A binder to the phosphatase-like domain of this Rhodobacterales beta-lactamase hydrolase-like protein faced a mixed chemical problem. The site combined nonpolar helical side chains with charged residues and loop backbone, so covering the former risked stripping water from the latter.

Target sequence: MEIRRITPDYAVTPQIAPDDVPVIAEQGFRTVICNRPDAEIPTELSAQVIRAAVESAGLRFVENPVTHSTMTPERIAAQAAAMAEAPVLAYCASGTRSSVLWALMQAGRMKTDEILAATARGRL

Starting nanobody (VHH): QVQLVESGGGMVQPGGSLRLSCAASGFTASISLESWVRRAPGKGPEWVSDISSVVGTTYYADSVKGRFTISRDNAKNTLYLQMNSLKPEDTALYYCVKTEFFGDGPIRSWGQGTQVTVSS

Predicted starting complex, target first:
Amino acid sequence: MEIRRITPDYAVTPQIAPDDVPVIAEQGFRTVICNRPDAEIPTELSAQVIRAAVESAGLRFVENPVTHSTMTPERIAAQAAAMAEAPVLAYCASGTRSSVLWALMQAGRMKTDEILAATARGRL
Amino acid sequence: QVQLVESGGGMVQPGGSLRLSCAASGFTASISLESWVRRAPGKGPEWVSDISSVVGTTYYADSVKGRFTISRDNAKNTLYLQMNSLKPEDTALYYCVKTEFFGDGPIRSWGQGTQVTVSS
Repeated sequence: MEIRRITPDYAVTPQIAPDDVPVIAEQGFRTVICNRPDAEIPTELSAQVIRAAVESAGLRFVENPVTHSTMTPERIAAQAAAMAEAPVLAYCASGTRSSVLWALMQAGRMKTDEILAATARGRL
Repeated sequence: QVQLVESGGGMVQPGGSLRLSCAASGFTASISLESWVRRAPGKGPEWVSDISSVVGTTYYADSVKGRFTISRDNAKNTLYLQMNSLKPEDTALYYCVKTEFFGDGPIRSWGQGTQVTVSS
């Protein structure tokens, strides 16, 4: 598991497993977001399996699945709403979609150059 | 790769208006941030305005807020900057910048720029 921090309150990672959740909790994350559709995920790592592990550790779990073609205003707003209980760890297959969602959340709030600097720290 | 061509620059008196256009052609992604960036004589780049292709939200630098309006015509694949109440300090080379999110990360494309000169 490779956690890539974009800001102090938002980080991204590739697909996680239940065994990763104790480390995630120890690092102080309050919310875990699944940005990966279940159709892409092996059953043993499904959103339901990861939710059970995350909630058993006392953390909030949010499902907000996207592909590059389904990053709608609703999905961007849902990602932003999850920030209510920061710090947030968001995952998909590689962490890239989770990074792009963060960038789109910032549109209208900060200049594009600052957005790109932050996502570069997350290796976008 | 996208190609960007700016137009609409020129000379105008203080208090005047200009509308800049940026026509995009070539391959484009559906998810992008589009920007106007200006470079005044002897100065570094200044980020003037942004618009999101997905949400349509806009950003303005404080120096232009209330005077400039960014907009987009999706049918023409063209970005605009309406500049009103122009001041001598708005004199600059204005660039259209498109940041596209392809699978592995952002790609930025810049136009050649269009000159705006505000002088009496």

Residues were numbered sequentially along each chain, not by an antibody scheme. All structures were computed rather than measured, and every binding outcome was a prediction drawn from them. Each mutant was made from, and compared with, the best design so far, termed the reference.

## Mutant 1: S35->R

In CDR1, S35 only grazed target T112. Taken on its own, S35->R appeared to disfavor predicted binding strongly. No reliable pose emerged, perhaps because the long, cationic arginine found little room near target K111.

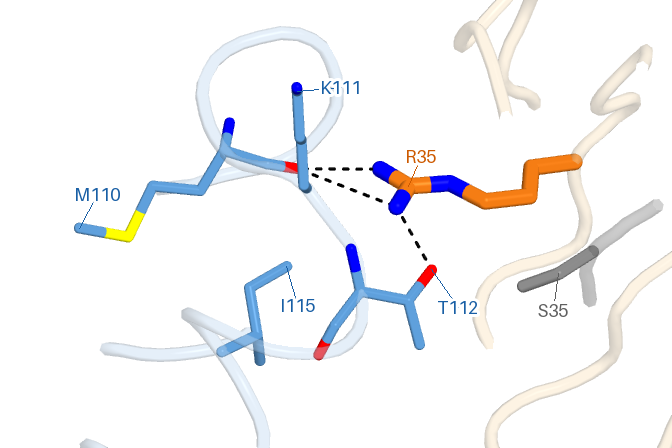
S35->R near target K111, T112 and I115, with the old side chain gray, the new one orange and target residues blue. The close-ups each come from a single predicted structure, whose polar contacts are dashed; a bond that most other predictions lack is treated as absent in the text.

## Mutant 2: F101->Y/G103->Y

In CDR3, F101 lay against target V100, A103, L116 and L124, while G103 skimmed target H68 and T96. Modelling of F101->Y/G103->Y indicated greatly impaired binding. The complex could not be placed with confidence. A hydroxyl in a nonpolar patch or a ring replacing glycine could each have been responsible.

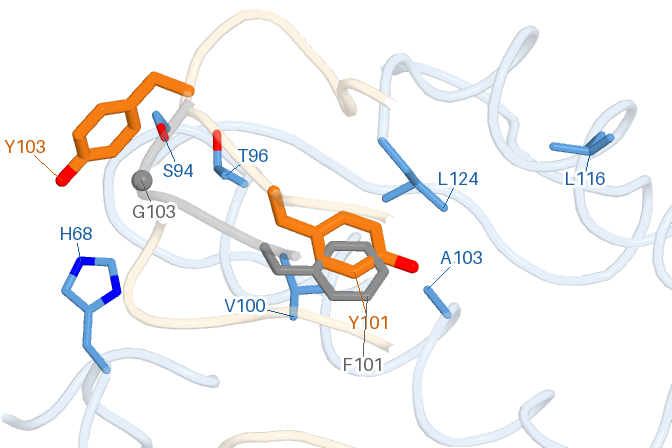
F101->Y/G103->Y with target H68, T96, V100, A103, L116 and L124.

## Mutant 3: T57->K

T57 in CDR2 hydrogen-bonded to the backbone of target A107. The T57->K mutant was predicted to bind far less strongly. Its pose was uncertain, but lysine was plausibly too long to sit so near the loop.

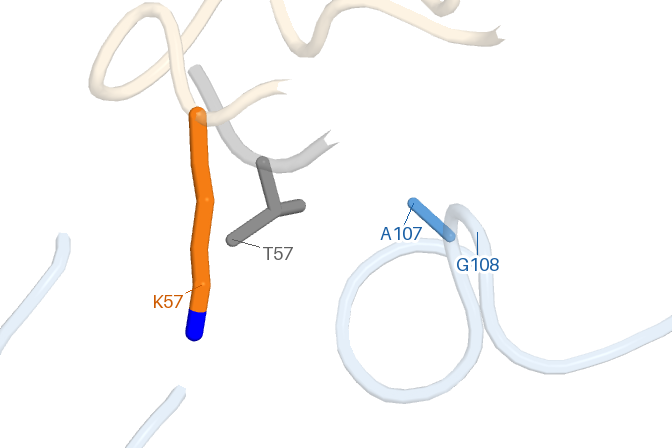
T57->K beside target A107 and G108.

## Mutant 4: I31->W

I31 in CDR1 rested on target M71 and L104. I31->W was expected to make the nanobody a much looser binder than the reference. No dependable arrangement was found. Since tryptophan is also hydrophobic, its bulk was the likelier difficulty.

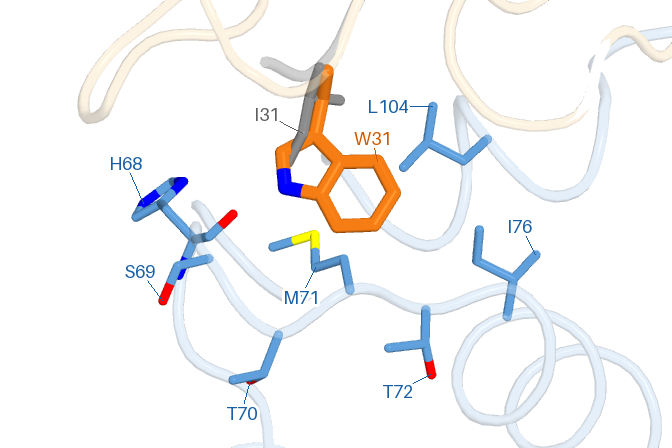
I31->W laid onto the reference pose, near target H68, M71 and L104.

## Mutant 5: Y59->S

Y59 in CDR2 covered target loop residues G108, M110 and K111. Computed binding strength for Y59->S seemed far lower than for the reference. The new contacts were unresolved, although serine presumably could not replace the broad surface of the ring.

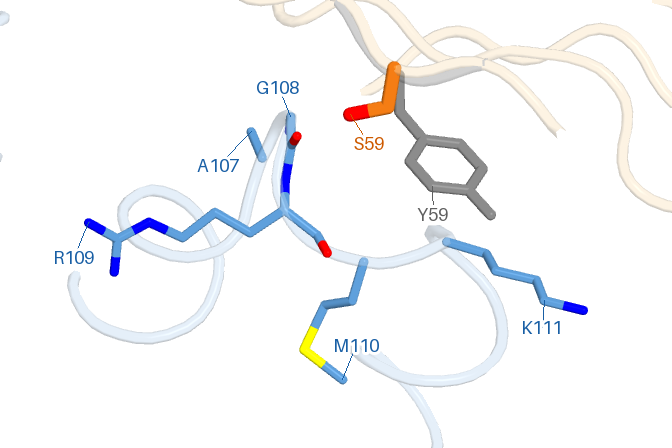
Y59->S laid onto the reference pose, beside target A107 to K111.

## Mutant 6: T57->A

T57->A removed the CDR2 hydroxyl at the position that bonded to the backbone of target A107. In the model, this rendered the nanobody stickier toward the target, and the mutant became the reference. A57 nestled against target A107. Together with the lysine result, this suggested that small size mattered more here than the hydrogen bond, which may not have repaid the cost of shedding water.

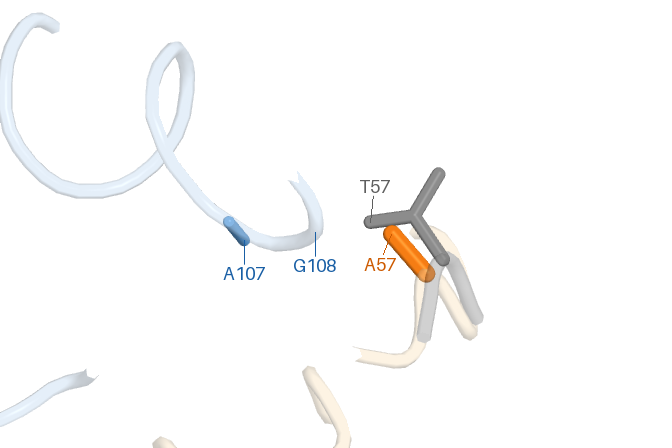
T57->A beside target A107 and G108.

## Mutant 7: L33->I/G103->E

L33 in CDR1 leaned on target T112, and G103 in CDR3 lay just within reach of target H68 and T96. Taken as a pair, L33->I/G103->E appeared to favor predicted binding strongly, and both edits were carried forward.

I33 only brushed target T112 and I115, whereas E103 settled against target H68. Binder I31, Y59 and T99 gained contacts with target V100, R109 and T112, respectively, while framework W47 lost target T112 and D113. Glutamate's reach toward the histidine and isoleucine's different branching may both have improved the fit, but neither was tested alone.

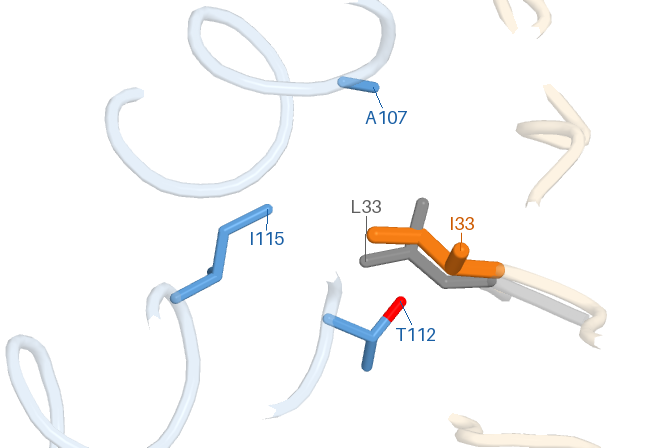
L33->I with target A107, T112 and I115.

## Mutant 8: T99->L

T99 in CDR3 sat against target T112 and L116. The calculation for T99->L returned severely impaired binding. Leucine additionally reached target I115, but binder D50 exchanged its hydrogen bonds to target T112 for one to the backbone of target G108, and binder W47 lost target K111. The larger side chain probably displaced polar interactions worth more than the added packing.

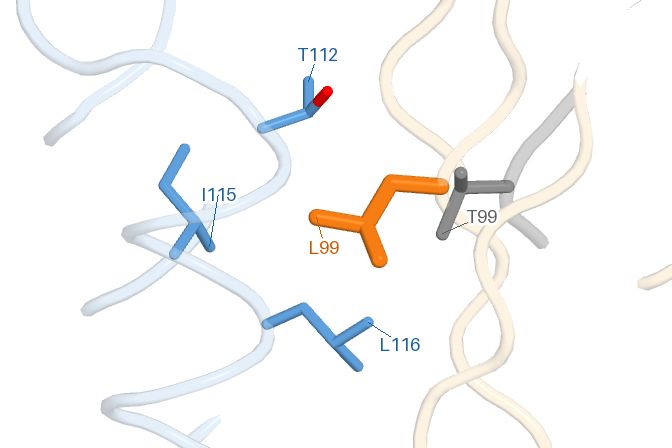
T99->L with target T112, I115 and L116.

## Mutant 9: D50->N/F101->N

D50 in CDR2 hydrogen-bonded to the backbone and side chain of target T112, and F101 covered the nonpolar patch around target V100 and L116. The D50->N/F101->N mutant was predicted to bind much more weakly. No trustworthy pose resulted. Neutralizing a hydrogen-bond acceptor and removing an aromatic ring were both plausible causes.

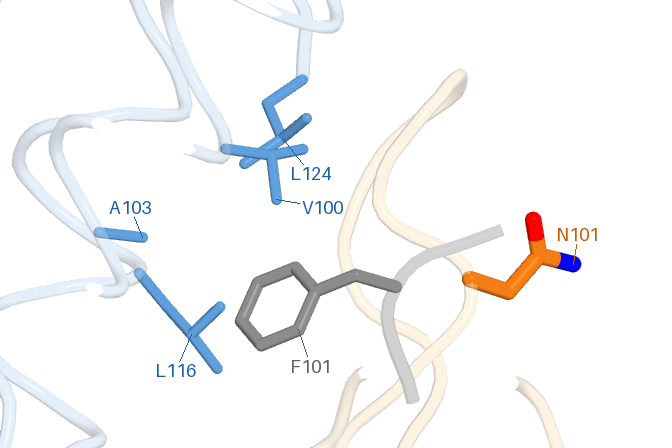
F101->N laid onto the reference pose, with target V100, A103, L116 and L124.

## Mutant 10: D50->E

D50->E lengthened the CDR2 acid that bonded to target T112 by one methylene. Relative to the reference, it made the nanobody a far looser binder in the model. E50 kept those hydrogen bonds, but binder A57 lost target A107, and binder Y59 lost target R109 and M110. Accommodating the longer acid apparently pushed the neighboring CDR2 residues off the target loop.

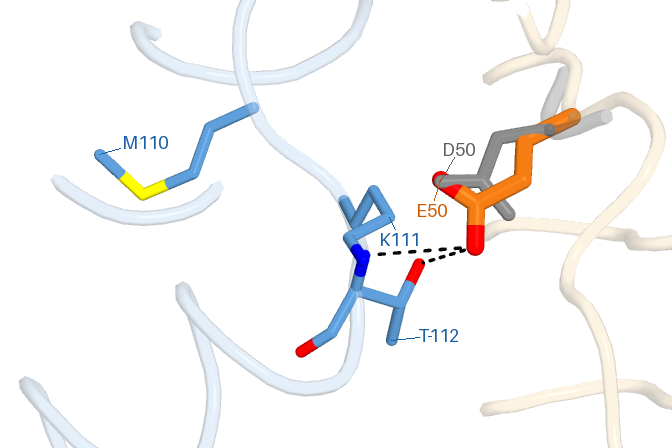
D50->E with target M110, K111 and T112.

## Mutant 11: I33->N/F101->E

I33 in CDR1 lightly touched target T112 and I115, while F101 in CDR3 engaged target V100, A103, L116 and L124. Predicted affinity for I33->N/F101->E fell far below that of the reference. The binding geometry remained undetermined. Burying a carboxylate among nonpolar residues was probably costly, though the asparagine may have contributed.

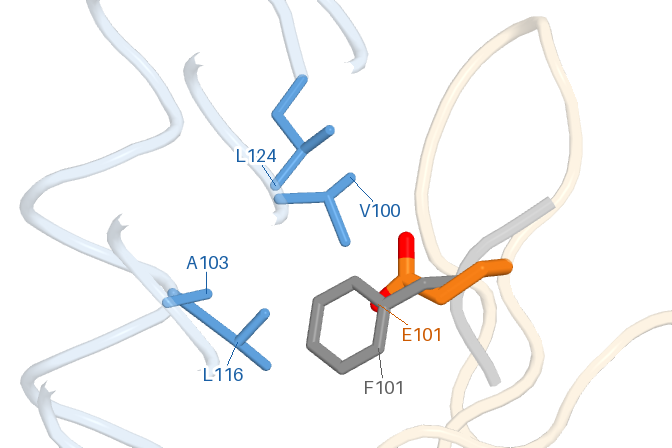
F101->E laid onto the reference pose, with target V100, A103, L116 and L124.

## Mutant 12: S52->L/T99->L

S52 in CDR2 scarcely met target A107, and T99 in CDR3 contacted target T112 and L116. Taken together, S52->L/T99->L appeared to disfavor modelled binding heavily. L52 pressed on target A107 and L99 reached target I115, but the pose shifted and binder D50 again lost its bonds to target T112. T99->L alone had caused the same loss, so the effect of S52->L remained unclear.

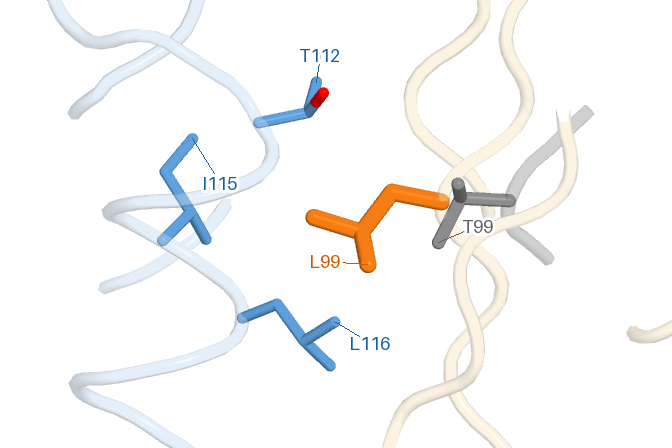
T99->L in the double mutant, with target T112, I115 and L116.

## Mutant 13: T58->N

T58 in CDR2 made only glancing contact with target G108. Modelling of T58->N pointed to greatly impaired binding. N58 remained similarly peripheral, and binder I31 lost target V100. These small changes did not explain so large an effect.

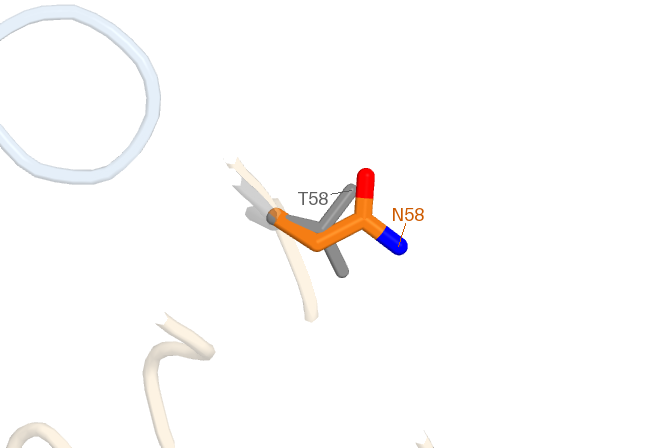
T58->N, with no target residue close enough to be drawn.

## Mutant 14: I33->V

I33->V shortened the CDR1 side chain that bordered target T112 and I115. The mutant was expected to bind far less strongly. V33 no longer reached target I115, and binder T99 lost target T112. Isoleucine may therefore have supported the surrounding packing despite its marginal direct contacts.

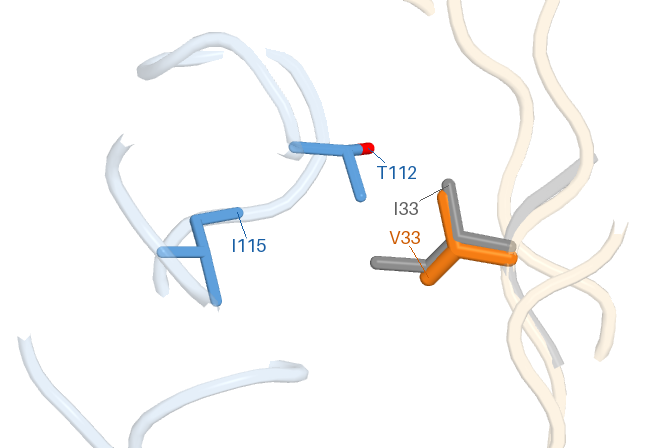
I33->V with target T112 and I115.

## Mutant 15: V55->T

V55 in CDR2 lay at the fringe of target helix residues P73 and I76. V55->T made the nanobody a tighter predicted binder than the reference and was retained. T55 rested on target P73 and binder V54 gained target L104, although binder A57 lost target A107. Threonine, similar in shape but more polar, perhaps suited a partly exposed position and let CDR2 settle differently.

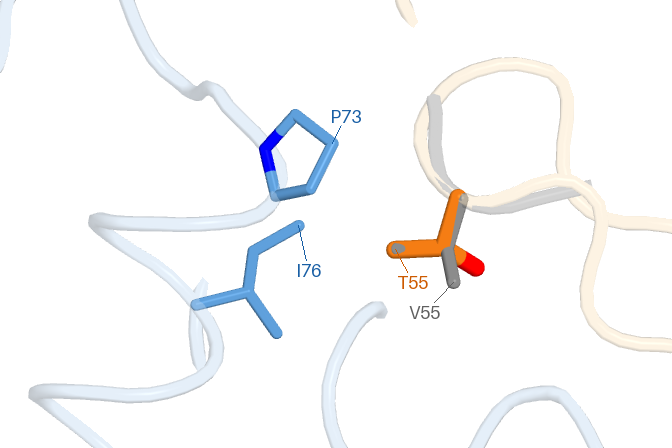
V55->T with target P73 and I76.

## Requirements of the site

Mutant 15 was the best design overall. It carried L33->I/V55->T/T57->A/G103->E, had a confidently modelled interface, and was predicted to bind far better than the start.

Final sequence: QVQLVESGGGMVQPGGSLRLSCAASGFTASISIESWVRRAPGKGPEWVSDISSVTGATYYADSVKGRFTISRDNAKNTLYLQMNSLKPEDTALYYCVKTEFFEDGPIRSWGQGTQVTVSS

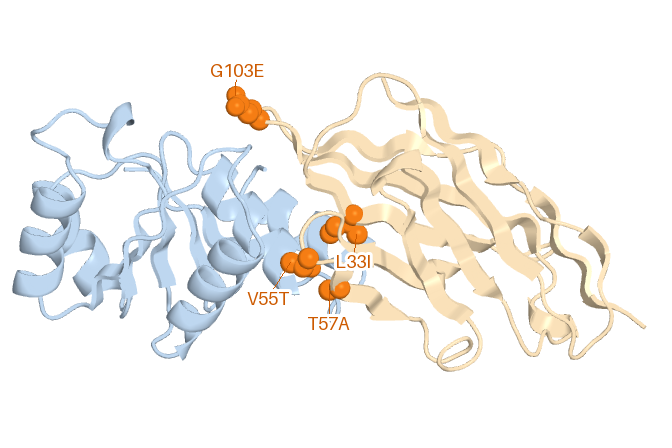
The final complex, with the target pale blue, the binder pale orange and side chains differing from the start as orange spheres.

The predictions favored a nonpolar core, with binder I31 and V54 around target L104, and binder F101 and P106 on target L116 and L124. Around it, the short acid D50 bonded to target T112, the Y59 ring covered the target loop from G108 to K111, and binder R108 formed a salt bridge with target D113. Elsewhere on the binder, they favored alanine at 57, threonine at 55, 58 and 99, and isoleucine at 33 paired with glutamate at 103.

They disfavored larger side chains at binder positions 31, 35, 50, 57 and 99, and smaller ones at 33 and 59. More polar replacements for F101 also fared poorly, although always alongside a second edit. Overall, the predictions favored closely fitting side chains that preserved the hydrogen bonds to target T112 and the packing along the adjacent loop.